# Fitting a helical minibinder to a Nudix hydrolase

How can a binder cover exposed aromatic rings when they lie among charged side chains and loop backbone that water solvates well? That is the problem posed by this site on a Nudix hydrolase domain-containing protein from the Patescibacteria group.

Target sequence: MKKKLKEKGNNKKCPIALMMQDGKILTGHRHYTKNDWKEISVWTIPGGRCDTGETIEETLRREIKEEVGITEFKIVDFIGEVSGAKEGDVVLIFFCTTEQDAKLMEPAKFSEWRWVPKEEYVASKKYSGFNQDARRIITDYLQK

Starting binder, 82 residues: MENKSKEELKKDLKDLKKEIKEFFKKQGESKEMKLMKKAKKDALKLAKQELIIVLNNPNSDYFKKQIISVIKDTKEELKEAQ

Predicted starting complex, target first:
Amino acid sequence: MKKKLKEKGNNKKCPIALMMQDGKILTGHRHYTKNDWKEISVWTIPGGRCDTGETIEETLRREIKEEVGITEFKIVDFIGEVSGAKEGDVVLIFFCTTEQDAKLMEPAKFSEWRWVPKEEYVASKKYSGFNQDARRIITDYLQK
Amino acid sequence: MENKSKEELKKDLKDLKKEIKEFFKKQGESKEMKLMKKAKKDALKLAKQELIIVLNNPNSDYFKKQIISVIKDTKEELKEAQ
Repeated sequence: MKKKLKEKGNNKKCPIALMMQDGKILTGHRHYTKNDWKEISVWTIPGGRCDTGETIEETLRREIKEEVGITEFKIVDFIGEVSGAKEGDVVLIFFCTTEQDAKLMEPAKFSEWRWVPKEEYVASKKYSGFNQDARRIITDYLQK
Repeated sequence: MENKSKEELKKDLKDLKKEIKEFFKKQGESKEMKLMKKAKKDALKLAKQELIIVLNNPNSDYFKKQIISVIKDTKEELKEAQ
């Protein structure tokens, strides 16, 4: 896990945080406002693409701060990686914990952030970020 | 990997909607059944959004695979719940 976090990323690497607090998973309602995607929305977990020169950990901490305003959290486990929507995209999934609350930092992209009980999160496919392979890794991990 | 047309996926989603409706028509109105019904309706709604992406996107193989996966898994879950 520590070696993975120190790796340099690129714009095809997308670390995301499975963030847990008090038995609940942080998920956000992402909506799209442009082009053919105007009516599309999805529940996803926070994260994003690496900027030039960032390590995987630097990306994860920057994206979490930018999206949900969380500045202190533990990266507990690297639980897997899957292909993303575009060719060559790799989504890296980290289990995390925090004592901080989430804030809606990007209202142009997200309508809300919600702490969803683990049981509900694993029961519904709507919490998928349009990636069933990622959802399978996450739900398998949460049900250990 | 199955190679399905947009028309075949649209039909598969109509069939899944019927299967969900018929399954829960046979069940009681317990809190557990209501929650399970909502979860399957949520899966259908997700797959319908992915179909919109497929209909509007000329390079849509990724989203076709997501739809197929959601349909397959939802059908298996209904079968296991009988």

Every structure and binding effect described here is predicted by computation, not measured. Each mutant is compared with the parent, the best design so far, which stays in place unless a mutant beats it. Residues belong to the binder unless labelled as the target's.

## Helix 2 and the target's lysine loop

Problem: K38 lies near the like charge of target K126, L46 rests on target K125 and F130, and T74 grazes target K125. What does K38Q+L46F+T74N do?

Solution: Predicted binding is greatly reduced, and no reliable pose emerges. A rigid ring at 46 may crowd the loop, though the edits cannot be separated.

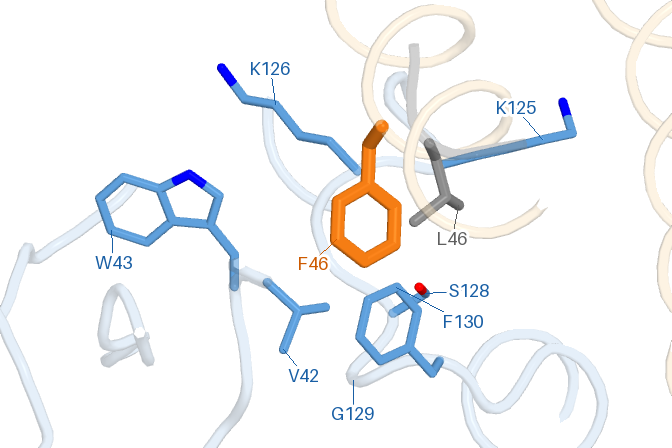
L46F laid onto the parent's pose, with the old side chain gray, the new one orange, and target residues including K125 and F130 blue. Each close-up shows one of several predicted models, with close polar atoms joined by dashes; some don't hold up in repeat predictions, and the text doesn't count them.

Problem: D42 hydrogen-bonds to target S124 and forms a salt bridge with target K126. L46 touches target K125 and F130, and N56 meets target D36. How does D42Y+L46Y+N56R fare?

Solution: It comes out far behind in the prediction, with no dependable placement. Tyrosine cannot keep the aspartate's charge pairing, and the added rings may be too bulky.

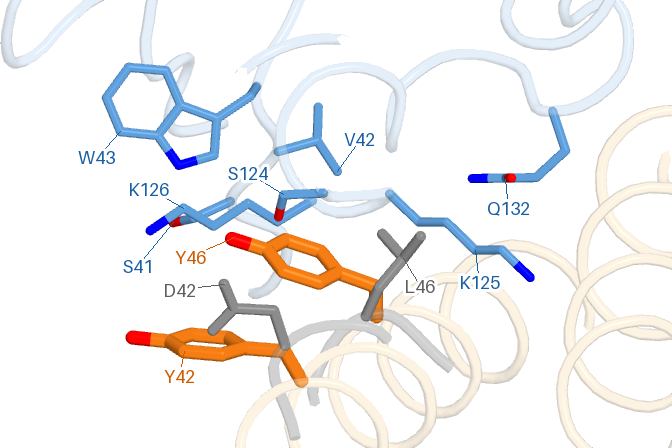
L46Y and D42Y near target S124, K125 and K126.

## Helix 3 and the loops around target F130

Problem: Y62 lies against target G84, A85 and F130, hydrogen-bonding to target N131 and the target F130 backbone. A43 touches target K125, and V70 target Q132. What follows from A43T+Y62D+V70A?

Solution: Predicted affinity is much lower, and the binding geometry is uncertain. A plausible cause is the exchange of a broad ring for a short carboxylate that is costly to bury.

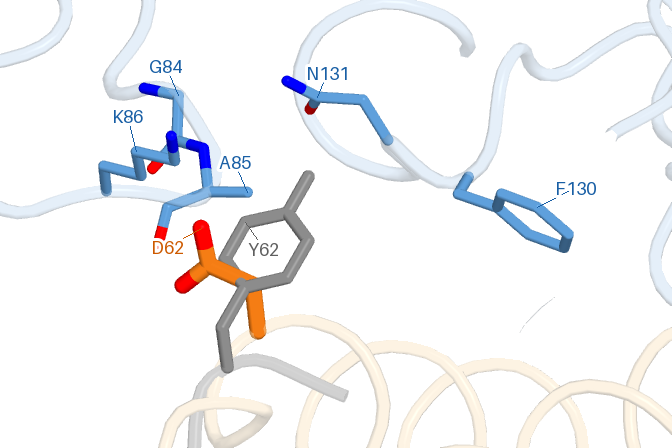
Y62D laid onto the parent's pose beside target G84, A85, F130 and N131.

Problem: D42 engages target S124 and K126. Q66 touches target F130 and hydrogen-bonds to the backbone of target Q132, a residue S69 also meets. Where does D42W+Q66S+S69N land?

Solution: The prediction puts it far behind, without a settled pose. Tryptophan gives up the salt bridge, and serine may be too short to reach the target backbone.

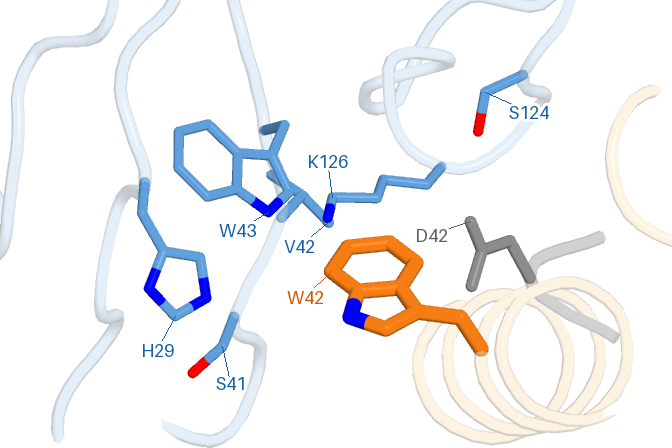
D42W near target S41, S124 and K126.

Problem: L46 and Y62 both touch target F130, Y62 hydrogen-bonds to that loop, and E77 pairs with target K125. What is the effect of L46F+Y62F+E77K?

Solution: Predicted binding falls sharply, leaving no trustworthy contacts to inspect. Crowding at 46, the missing hydroxyl at 62 and repulsion at 77 could each contribute.

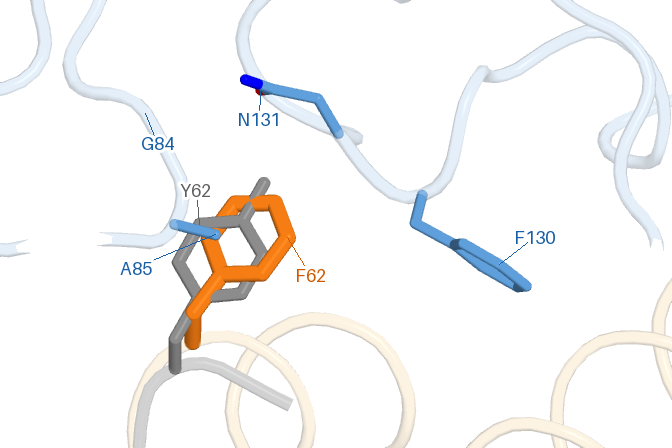
Y62F laid onto the parent's pose near target G84, A85, F130 and N131.

Problem: K38 is near target K126, loop residue S60 has no lasting target contact, and Y62 spans target G84, A85, F130 and N131. How does K38R+S60T+Y62W compare?

Solution: Predicted binding is improved, and this mutant becomes the parent. W62 covers the same residues and hydrogen-bonds to the target G84 backbone, while R38 and T60 make no lasting contact. Elsewhere, F63 gains target A85, D73 pairs with target K125, and K40 is no longer near that like charge. L46 loses target K125, and Q66 loses target F130.

The indole, a broad surface with its own hydrogen-bond donor, plausibly suits the exposed backbone around a glycine. No mutant isolates it, however, so the credit belongs to the set.

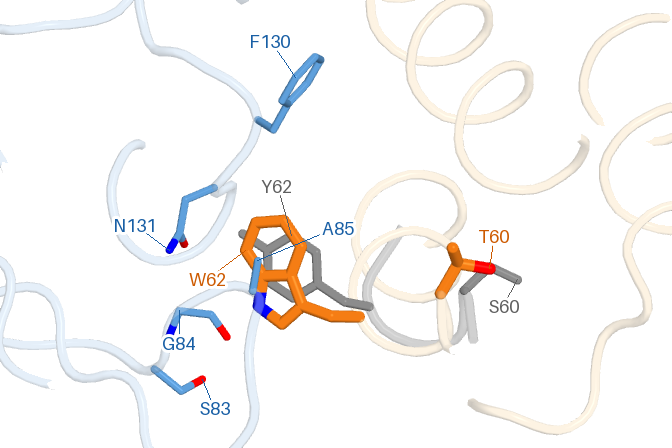
Y62W and S60T with target G84, A85, F130 and N131.

## The patch formed by target W37 and F130

Problem: F63, on helix 3, nestles against target W37, A85 and F130. What happens with F63V?

Solution: This single edit leaves predicted affinity far lower, with no reliable pose. Valine is hydrophobic too, but probably lacks the reach and flat face needed to span this patch.

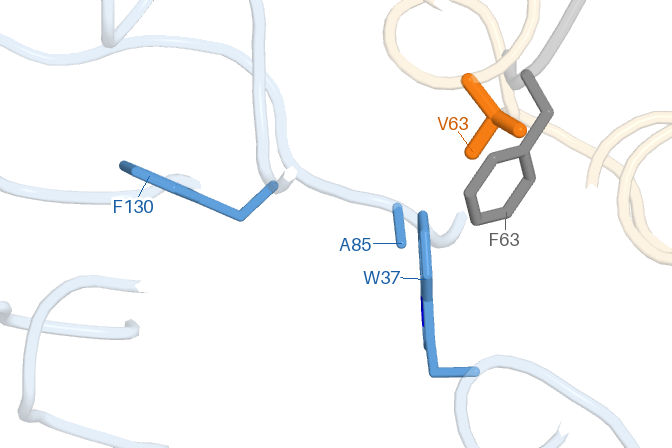
F63V beside target W37, A85 and F130.

Problem: Starting from the same contacts of F63 with target W37, A85 and F130, what does F63Y do?

Solution: Predicted binding is essentially unchanged, and the parent keeps F63. Tyrosine touches the same residues, suggesting that the ring does the work and the hydroxyl is merely tolerated.

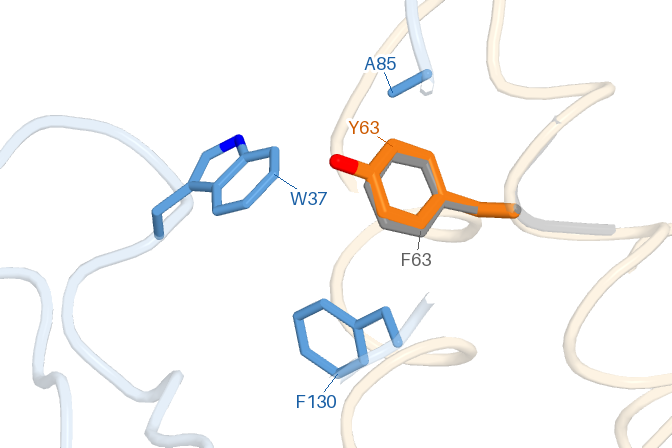
F63Y beside target W37, A85 and F130.

Problem: A43 meets target K125, E50 on helix 2 leans on target F130, and Q66 hydrogen-bonds to the target Q132 backbone. How does A43L+E50L+Q66L fare?

Solution: It falls far behind in the prediction and cannot be placed with confidence. Leucine's side chain cannot replace the glutamine's hydrogen bond, and it may overfill the space at 43.

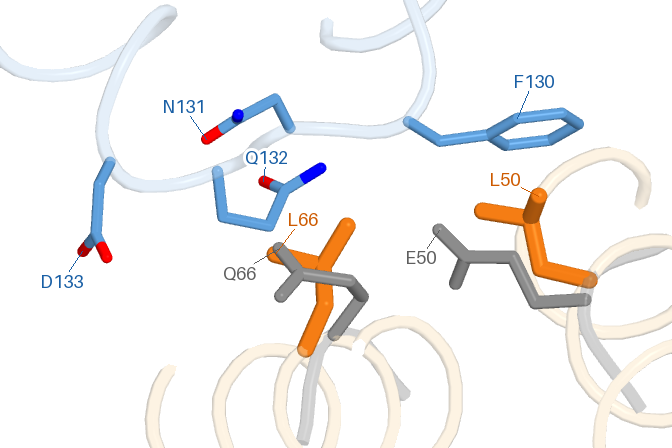
Q66L and E50L laid onto the parent's pose near target F130 and Q132.

Problem: E50 lies against target F130. What comes of E50D, which keeps the charge on a shorter side chain?

Solution: Predicted binding is strongly reduced, and no clear pose remains. Aspartate offers the ring less hydrocarbon and is a poorer helix former, either of which could explain the loss.

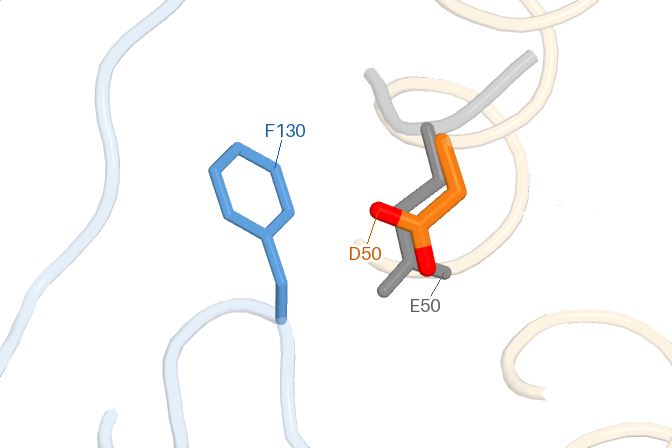
E50D next to target F130.

## Contacts along both helices

Problem: A39 touches target S124. Q49 rests on target I40 and hydrogen-bonds to the target S41 backbone, while I53 contacts target W37, I40 and F130. What does A39S+Q49V+I53E do?

Solution: Predicted affinity drops steeply, with no convincing arrangement of the chains. A charge at 53 probably suits this nonpolar cluster poorly, and valine has no side-chain amide to offer the target backbone.

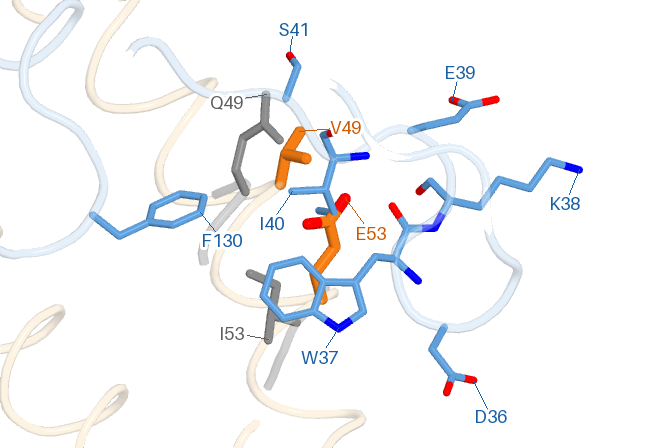
Q49V and I53E laid onto the parent's pose near target W37, I40, S41 and F130.

Problem: A39, on helix 2, sits against target S124. How does A39G compare?

Solution: The mutant comes out far behind in the prediction. G39 only brushes target A123, and the salt bridge to target K125 passes from D73 to E77. Losing the methyl group likely costs both a snug contact and some helix stability.

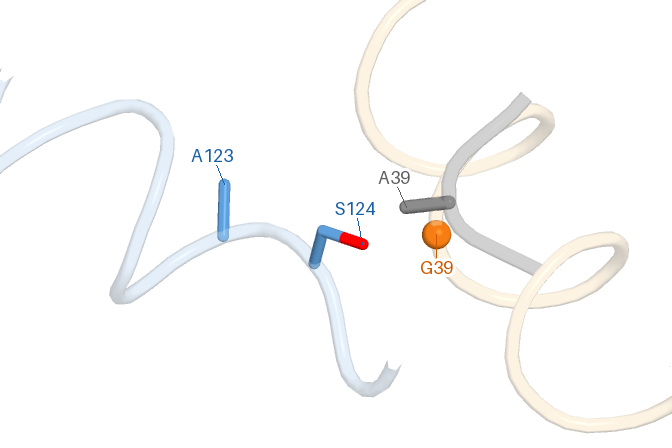
A39G with target A123 and S124.

Problem: L46 touches target F130, W62 covers and hydrogen-bonds to the target G84 loop, and V70 meets target K125 and Q132. What follows from L46I+W62F+V70T?

Solution: A large loss of predicted binding follows, and the pose becomes uncertain. Phenylalanine lacks the indole's breadth and donor, although altered branching at 46 or polarity at 70 may also matter.

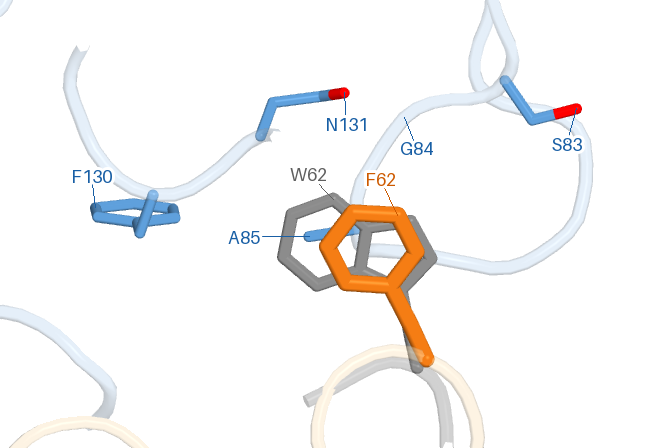
W62F near target G84, A85, F130 and N131.

Problem: E50 still leans on target F130. What is the effect of E50A?

Solution: Predicted affinity is higher, so E50A joins the parent. A50 keeps the contact with target F130, and L46 now reaches target G129. Alanine probably helps by removing a charge beside the ring while favoring the helix. Aspartate does neither, which would explain why shortening alone does not help.

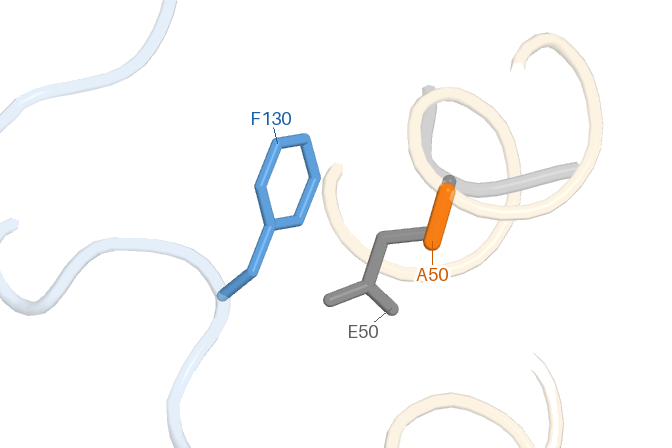
E50A next to target F130.

Problem: A39 meets target S124, Q49 touches target I40 and F130 and bonds to the target S41 backbone, and F63 contacts target A85 and F130. Where does A39V+Q49H+F63K land?

Solution: It trails far behind in the prediction, lacking a dependable pose. Loss of the ring at 63 may suffice, as with F63V, but the other edits could add strain.

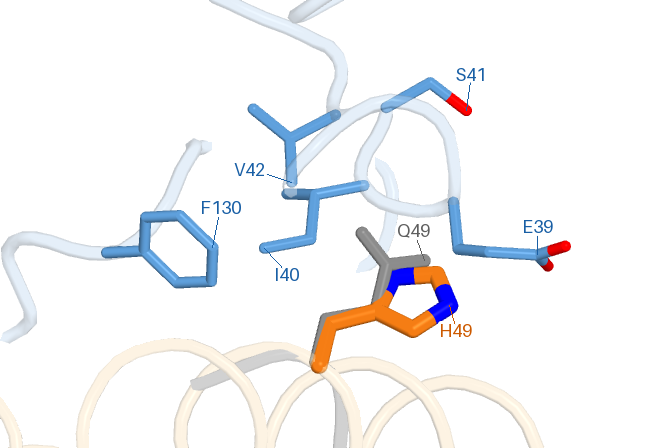
Q49H laid onto the parent's pose near target I40, S41 and F130.

Problem: Q49 and Q66 hydrogen-bond to the backbones of target S41 and Q132, respectively, and A50 touches target F130. How does Q49M+A50F+Q66I fare?

Solution: Predicted binding is much reduced, with the placement unresolved. Neither glutamine's replacement carries an amide, and phenylalanine may not fit where alanine does.

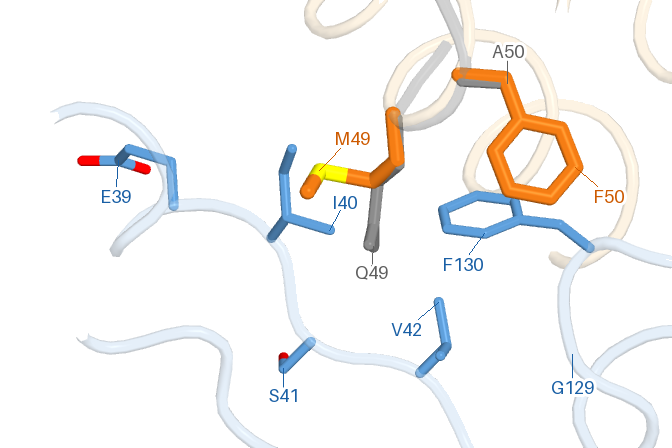
Q49M and A50F laid onto the parent's pose near target I40, S41 and F130.

Problem: D42 hydrogen-bonds to target S124 and touches target K126, loop residue N57 rests on target W37, and Q66 bonds to the target Q132 backbone. What does D42F+N57V+Q66E do?

Solution: Predicted affinity is far lower, and no firm pose is found. Phenylalanine cannot keep the bond to serine. Glutamate resembles glutamine in shape but lacks its hydrogen-bond donor, which may add to the cost.

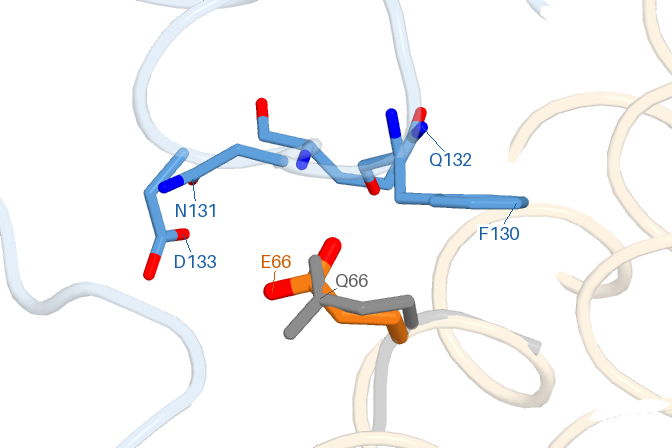
Q66E laid onto the parent's pose near target Q132 and D133.

## The whole interface

The best design overall carries K38R+E50A+S60T+Y62W.

Final sequence: MENKSKEELKKDLKDLKKEIKEFFKKQGESKEMKLMKRAKKDALKLAKQALIIVLNNPNTDWFKKQIISVIKDTKEELKEAQ

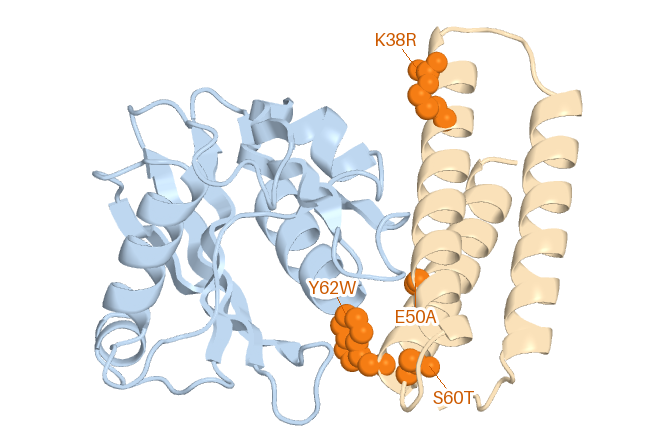
The final complex, with the target pale blue, the binder pale orange, and side chains that differ from the start as orange spheres.

The predictions favor a close nonpolar fit around target F130, supplied by L46, A50, I53, W62 and F63. Single edits give the clearest guidance: an aromatic ring at 63, alanine over either acid at 50, and alanine over glycine at 39. Tryptophan at 62 appears to suit the target G84 loop, though it is tested only alongside other edits.

Around this core, the modelled interface keeps polar side chains. Q49 and Q66 bond to target backbone, D42 to target S124 and S69 to target R136, while K65 and D73 pair with target D133 and K125. Combined edits suggest, less firmly, avoiding rings at 42 and 46, charges at 53, 62 and 63, and loss of the glutamine amides at 49 and 66.